Shaping an antibody interface against ThiS

The target is ThiS, a thiamine biosynthesis protein from a Gammaproteobacteria bacterium.

Target sequence: MTIYYYSFIDMNIFINQEKKFVEENTNLNLLLKKLRIEDKYLAIEVNLEIIPKSKYSQYIIKENDKIEIIRAVGGG

Starting antibody Fv: VH: EVQLVESGGGLVQPGGSLRLSCAASGFTLSSNSIHWVRQAPGKGLEWVARIEPSIGRTRYADSVKGRFTISADTSKNTAYLQMNSLRAEDTAVYYCAKLLDPFTSSGLDVWGQGTLVTVSS VL: DIQMTQSPSSLSASVGDRVTITCRASQDIVHVVGNALAWYQQKPGKAPKLLIYWADKLQSGVPSRFSGSGSGTDFTLTISSLQPEDFATYYCQQTLKKYRTFGQGTKVEIK

Predicted structure:
């Protein structure tokens, strides 16, 4: 059992400058699943710092984190 | 079959106490959260409290905070609402309910039949 | 606390009518999963029944004449062709885990 599955407290964050709620103890991998986003062609910046994909499961989102999900499209 | 059954309602004087039970079957209580919702006669629904039984985390509406305590006994697959310092405005049918999806804030998909609490002098 | 206000308080309609009920939140209820709003139907003497969750997702077993829409603070439940069994009271609820407040209800009566 992890506290993550049973935390029912929502906190505010910003995704692409839009204020949204998410559960406490959500990591970046779970965030992408909740948003229904495939991680192909994406980069994530949190508070102006790029978070490498290998660290998504380790990064626990904090209240008022400013998250930019950046679509990396070729030539686009 | 997923079911919730409330019990423990009755007539009580102001200032008195009652303990409501919410017996769950068909799912494991510790894998979800249990909510209490009440409805005064002829009135709308009012969310009262919730518990996350696996960690004991609770939340209460301001109208009952300090007077009501929600708890759970996972070995009996049962949640409880201890109601103290009861007031006439606590008169209502009390429902327990569970989340459709315990991992997200979806909605309450299974409700018990309700148990009536009447607080009168 | 996030307050939920429904409109109208009651309405009268005939079988076959299109019915709309609105629900306004006192602040945005936008979650990363979707809009944190549920709709319930309640008939006298019965427990509420979940109709819609995440503002626009139909609960299993609910007829397709029910639909939900809206985002942010403003939400609508629509019954596209009212049936005799749809005369009931309808409640919205914001489903953010911290508060879970209900609207005051909308009674749909037969004209």
């Amino acid at each position: 059992m992890t506290i993550y599955y049973y935390s029912f407290i929502d906190m505010n964050i910003f995704i692409n400058q839009e204020k949204k709620f998410v559960e406490e103890n959500t990591n970046l991998n779970l965030l992408l699943k909740k948003l229904r986003i495939e991680d192909k062609y994406l980069a994530i910046e949190v508070n102006l710092e790029i978070i490498p994909k290998s660290k998504y499961s380790q990064y626990i989102i904090k209240e008022n984190d400013k998250i930019e999900i950046i679509r990396a499209v070729g030539g686009g | 079959e997923v079911q919730l059954v409330e019990s423990g309602g009755g007539l009580v004087q102001p200032g008195g106490s009652l303990r409501l039970s919410c017996a769950a079957s068909g799912f494991t209580l510790s894998s979800n959260s249990i909510h209490w919702v009440r409805q005064a006669p002829g009135k709308g629904l009012e969310w009262v409290a919730r518990i996350e039984p696996s960690i004991g985390r609770t939340r209460y509406a301001d109208s009952v905070k300090g007077r009501f305590t929600i708890s759970a006994d996972t070995s009996k697959n049962t949640a409880y609402l201890q109601m103290n310092s009861l007031r006439a405005e606590d008169t209502a049918v009390y429902y327990c309910a569970k989340l459709l999806d315990p991992f997200t804030s979806s909605g309450l998909d299974v409700w018990g039949q309700g148990t009536l609490v009447t607080v009168s002098s | 606390d996030i307050q939920m206000t429904q409109s109208p308080s009651s309405l009268s309609a005939s079988v076959g009518d299109r019915v709309t009920i609105t629900c306004r939140a006192s602040q945005d209820i936008v979650h990363v999963v979707g809009n944190a709003l549920a709709w319930y139907q309640q008939k006298p003497g019965k427990a509420p029944k979940l109709l819609i969750y995440w503002a626009d997702k139909l609960q299993s077993g609910v007829p397709s004449r029910f639909s939900g829409s809206g985002s942010g603070t403003d939400f609508t439940l629509t019954i596209s062709s009212l049936q005799p069994e749809d005369f009931a009271t309808y409640y919205c609820q914001q489903t953010l885990k911290k508060y879970r407040t209900f609207g005051q209800g909308t009674k749909v009566e037969i004209k």

Numbering runs sequentially along each chain. Binder residues are marked heavy or light, and all others belong to the target. The site combines an aromatic loop (Y5, Y6, F8), strands carrying F21 and the acidic D10 and E23, and a helix bearing L31, K34 and L35.

All structures here are modeled, and their effects on binding are estimates that no experiment has checked. Each round is compared with the parent sequence, the best design so far.

Q: Heavy F103 rests against Y5, and light L96 against D10 and F21. What do heavy F103->I and light L96->F do together?

A: They are predicted to impair binding severely and are dropped. No reliable pose emerges, so the contacts cannot tell us why.

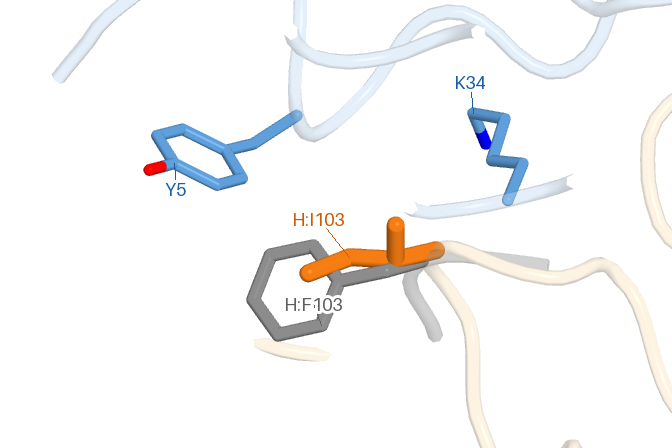
Heavy F103->I is overlaid on the parent pose near target Y5 and K34, with the old side chain gray, the new orange and target residues blue. Each close-up shows one of several predicted models, with close polar atoms joined by dashes; the discussion ignores those that don't recur across predictions.

Q: Heavy R50 lies against F8 and hydrogen-bonds to its backbone. How does heavy R50->K fare?

A: Predicted binding hardly changes, and arginine stays. Lysine holds no lasting contact, suggesting that this hydrogen bond contributes little.

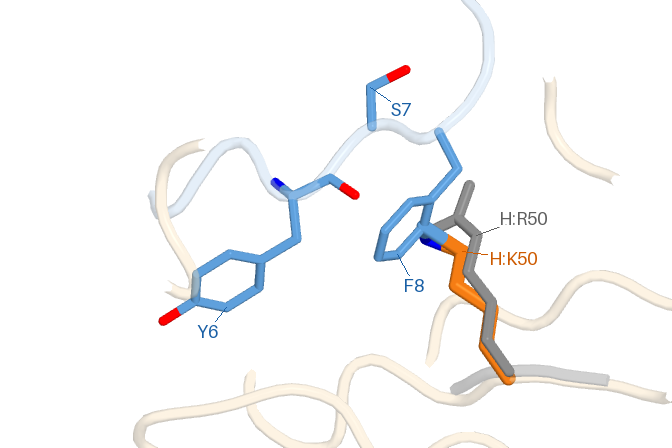
Heavy R50->K appears near target Y6, S7 and F8, with the parent overlaid on the new pose.

Q: Heavy F103 touches Y5, while light K97 touches D10 and E23 and bonds to D10 through its backbone. What about heavy F103->Y with light K97->N?

A: This pair is predicted to improve binding and enters the parent sequence. The tyrosine meets Y6. The asparagine keeps the D10 bond, lies along F8, I9 and D10, and hydrogen-bonds to the F8 backbone, which may suit its short amide. Heavy P102 also reaches F8, and the heavy S105 backbone bonds to E23. Neither swap can take sole credit.

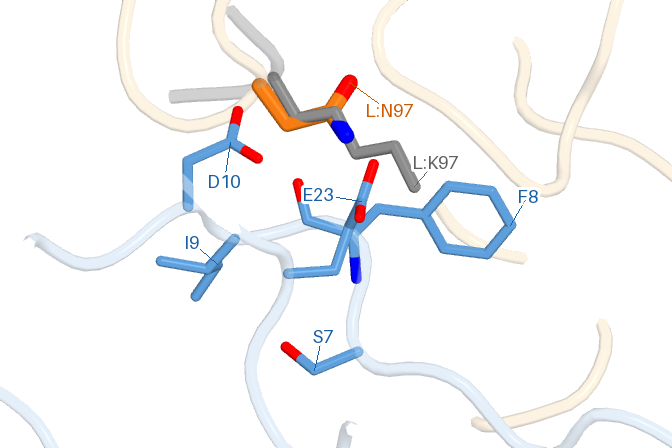
Light K97->N is shown with target F8, I9, D10 and E23.

Q: Heavy R57 touches I9 and forms a salt bridge with E24, and light N97 lies along F8 to D10. Suppose we make heavy R57->K and light N97->D?

A: Binding is predicted to be greatly impaired, so neither is kept. The lysine has no stable contact, the aspartate retains only its backbone bond, and heavy S105 loses a hydrogen bond to D10. Repulsion between the new aspartate and D10 may contribute.

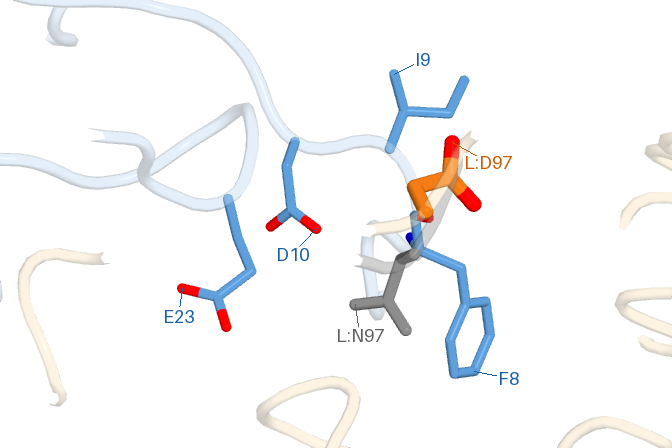
Light N97->D is shown with target F8, I9, D10 and E23.

Q: Heavy S105 and light H31 each hydrogen-bond to D10 and E23, and the histidine also touches F21 and V22. What follows from heavy S105->T and light H31->Y?

A: The swaps are predicted to impair binding sharply and are discarded. There is no dependable pose, though added bulk might disrupt this polar network.

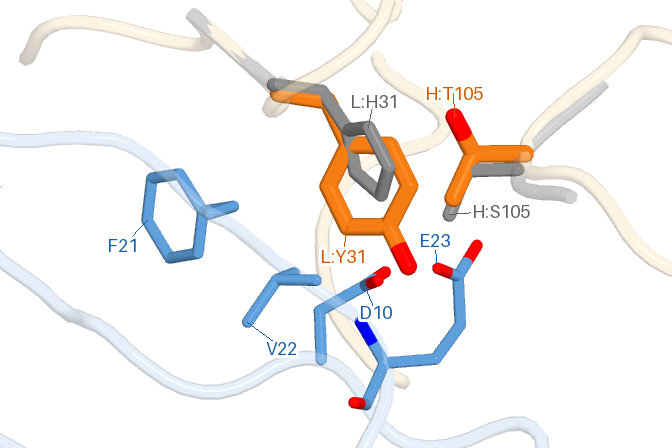
Light H31->Y and heavy S105->T are overlaid on the parent pose near target D10, F21, V22 and E23.

Q: Heavy Y103 sits against Y6. What does heavy Y103->W change?

A: Predicted binding is about level, so tyrosine remains. Tryptophan still meets Y6, suggesting either ring serves. Elsewhere, heavy R57 loses its salt bridge and heavy P102 leaves F8.

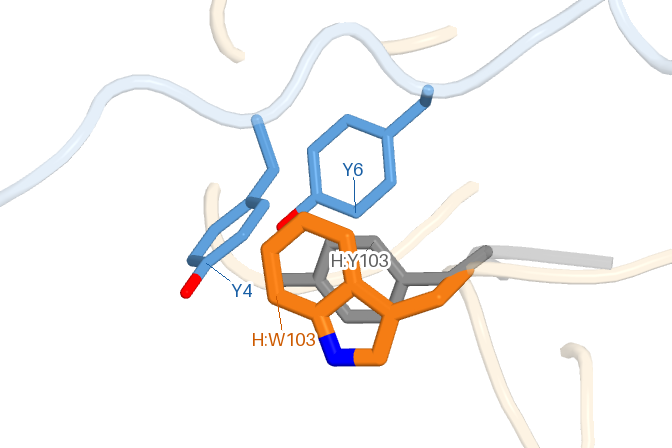
Heavy Y103->W appears beside target Y4 and Y6.

Q: Heavy E52 now touches F8 and hydrogen-bonds to its backbone. How about the neutral counterpart, heavy E52->Q?

A: It makes little difference to predicted binding and is not adopted. Glutamine touches F8 without the bond, and light H31 loses its bond to D10, so both bonds seem dispensable.

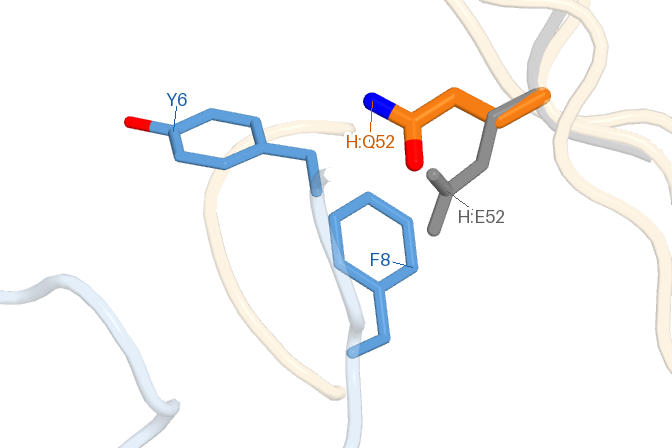
Heavy E52->Q appears near target Y6 and F8, with the parent overlaid on the new pose.

Q: Heavy R57 still touches I9 and pairs with E24. What happens with heavy R57->A?

A: Alanine is predicted to improve binding and joins the parent sequence. Its methyl group meets F8, although the salt bridge goes, as do the heavy P102 contact with F8 and the light H31 bond to D10. A compact nonpolar contact may be worth more here than a flexible ion pair.

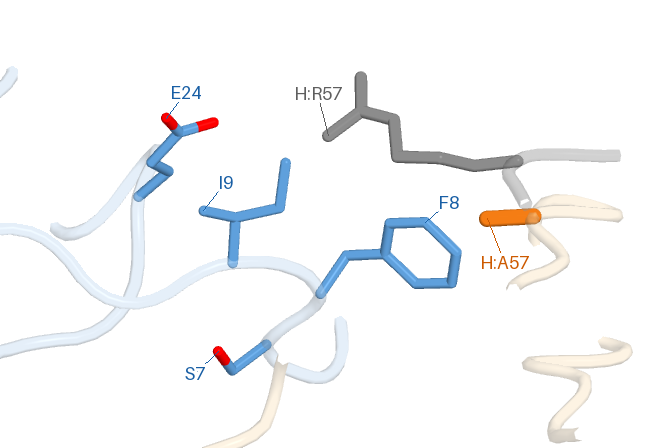
Heavy R57->A is shown with target F8, I9 and E24.

Q: Heavy S31 has no lasting contact, while light N97 touches S7, F8 and D10 and bonds to D10 through backbone and side chain. What of heavy S31->D with light N97->M?

A: This round is predicted to impair binding, and the parent sequence stands. The aspartate stays unengaged. Methionine keeps the backbone bond and touches E23, but cannot replace the amide's hydrogen bond, a plausible cost.

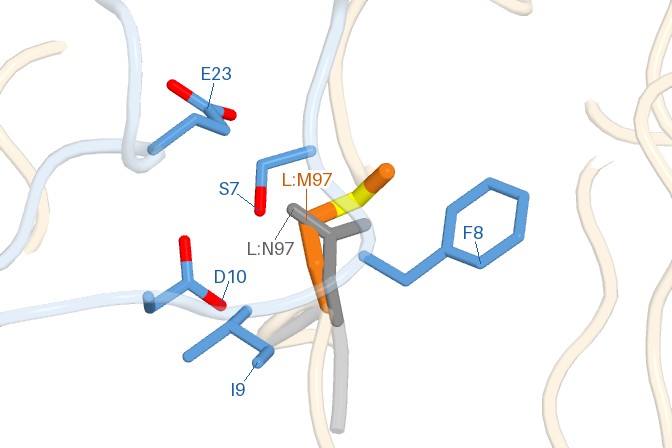
Light N97->M is shown with target S7, F8, D10 and E23.

Q: Heavy R59 touches I9, and heavy G107 has no regular target partner. Where do heavy R59->M and heavy G107->P lead?

A: Together they are predicted to improve binding, and both carry forward. Methionine settles against F8, while heavy T104 and heavy S105 gain hydrogen bonds to E23. Proline holds no target contact but may stiffen CDR-H3, and methionine plausibly suits the aromatic ring. Their contributions cannot be separated.

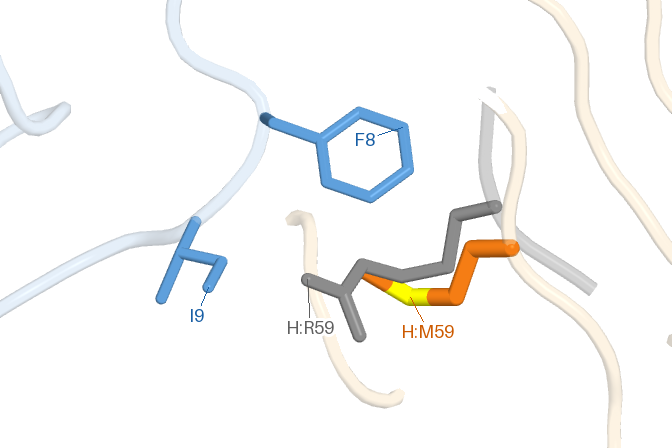
Heavy R59->M appears beside target F8 and I9.

Q: Heavy A57 meets F8, and heavy T104 bonds to E23. What do you expect from heavy A57->V and heavy T104->R?

A: A large impairment of binding is predicted, and both are dropped. Valine loses F8, arginine only grazes E23 and K34, and heavy Y103 loses a backbone bond to K34. Either replacement may be too bulky.

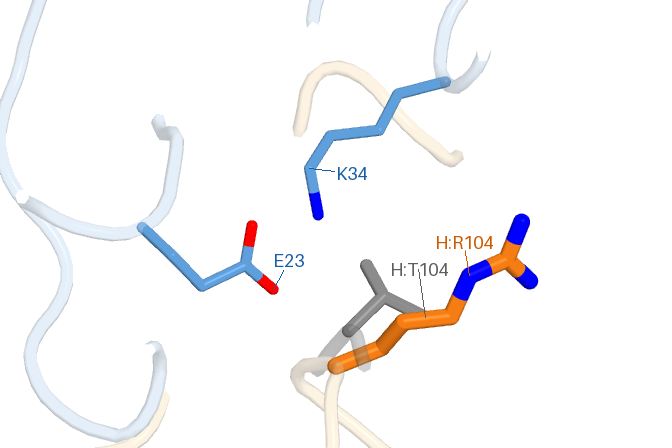
Heavy T104->R appears beside target E23 and K34.

Q: Heavy E52 now rests on Y6, with heavy T104 bonded to E23. How do heavy E52->I and heavy T104->G compare?

A: They are predicted to impair binding and are left behind. Isoleucine meets F8, glycine merely brushes E23, the heavy Y103 bond to K34 disappears, and light K57 approaches the similarly positive R36. Losing threonine's hydroxyl may be part of the cost.

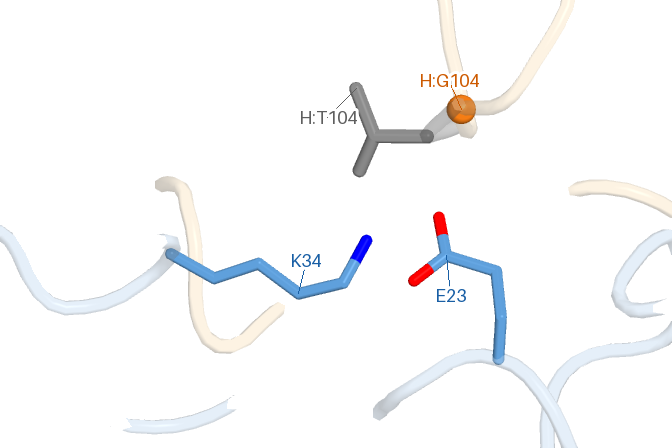
Heavy T104->G appears beside target E23 and K34.

Q: Light L96 lies against D10 and F21. What does light L96->F do alone?

A: It is predicted to impair binding severely, with no trustworthy pose, so leucine stays. The rigid ring probably does not fit, which could also explain the first round.

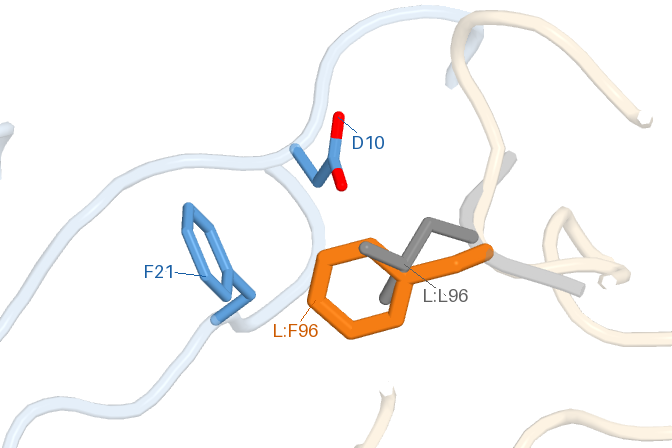
Light L96->F is shown with target D10 and F21.

Q: Heavy I55 now lacks a stable contact, and heavy T58 skims F8. What comes of heavy I55->V and heavy T58->S?

A: Predicted binding is essentially unchanged, and neither is retained. Valine grazes Y5 and serine F8, so both positions look peripheral.

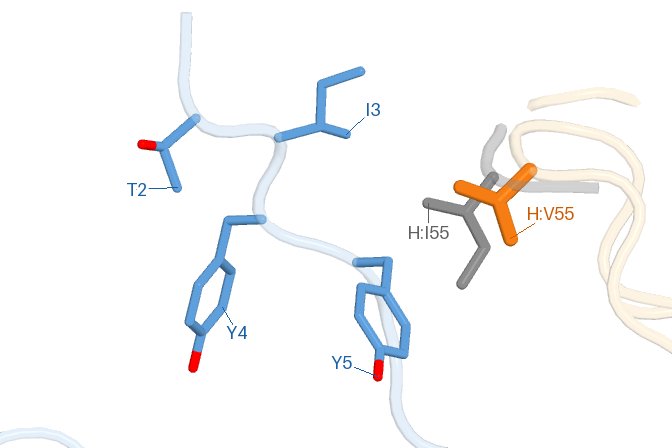
Heavy I55->V appears near target T2, I3, Y4 and Y5.

Q: Heavy S30 is now unengaged, while heavy M59 rests on F8. What about heavy S30->Y with heavy M59->S?

A: Binding is predicted to stay much the same, and the parent sequence holds. Tyrosine finds no partner and serine only brushes I9. Light H31 regains its bond to D10, perhaps offsetting the lost packing.

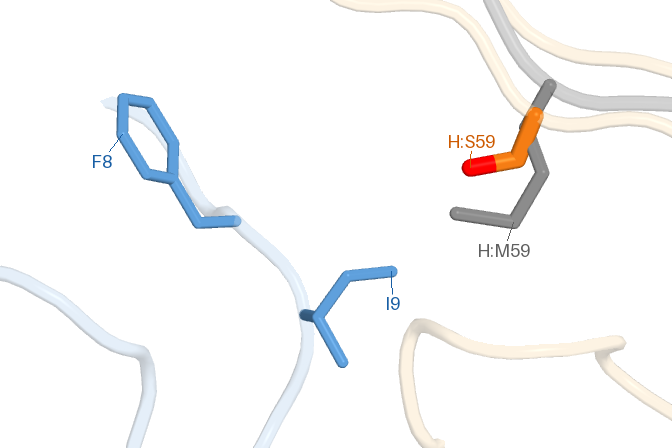
Heavy M59->S appears beside target F8 and I9.

The best design carries heavy R57->A, heavy R59->M, heavy F103->Y, heavy G107->P and light K97->N. Together these are predicted to improve binding greatly over the start, with a confidently modeled interface.

Final sequence: VH: EVQLVESGGGLVQPGGSLRLSCAASGFTLSSNSIHWVRQAPGKGLEWVARIEPSIGATMYADSVKGRFTISADTSKNTAYLQMNSLRAEDTAVYYCAKLLDPYTSSPLDVWGQGTLVTVSS VL: DIQMTQSPSSLSASVGDRVTITCRASQDIVHVVGNALAWYQQKPGKAPKLLIYWADKLQSGVPSRFSGSGSGTDFTLTISSLQPEDFATYYCQQTLNKYRTFGQGTKVEIK

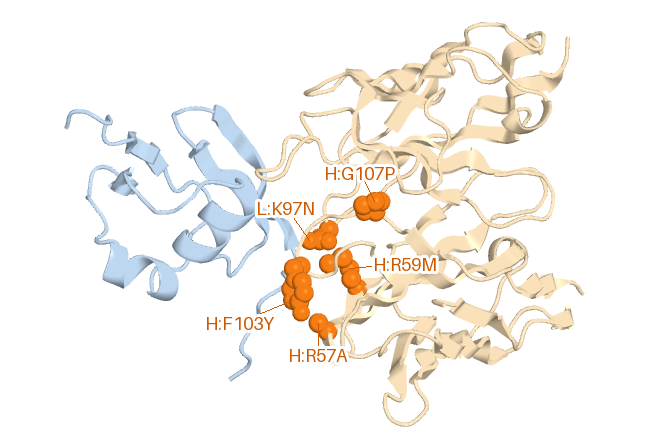
The final complex shows the target in pale blue and the binder in pale orange, with changed side chains as orange spheres.

At the target's aromatic loop, the predictions favor an aromatic ring at heavy 103 against Y6 and a small alanine at heavy 57 against F8. Heavy M59 also meets F8 but appears replaceable. Around D10 and E23 they favor compact polar residues: heavy T104, heavy S105, light H31 and light N97. Light V30 and light V32, never varied, pair their backbones with F21, and the latter adds nonpolar contact with the helix.

The clearest predicted warning is to keep leucine at light 96 and avoid phenylalanine. Less certainly, because those swaps come in pairs, the predictions disfavor an acid beside D10, extra bulk in the polar network, and removal of the side chains that hydrogen-bond there.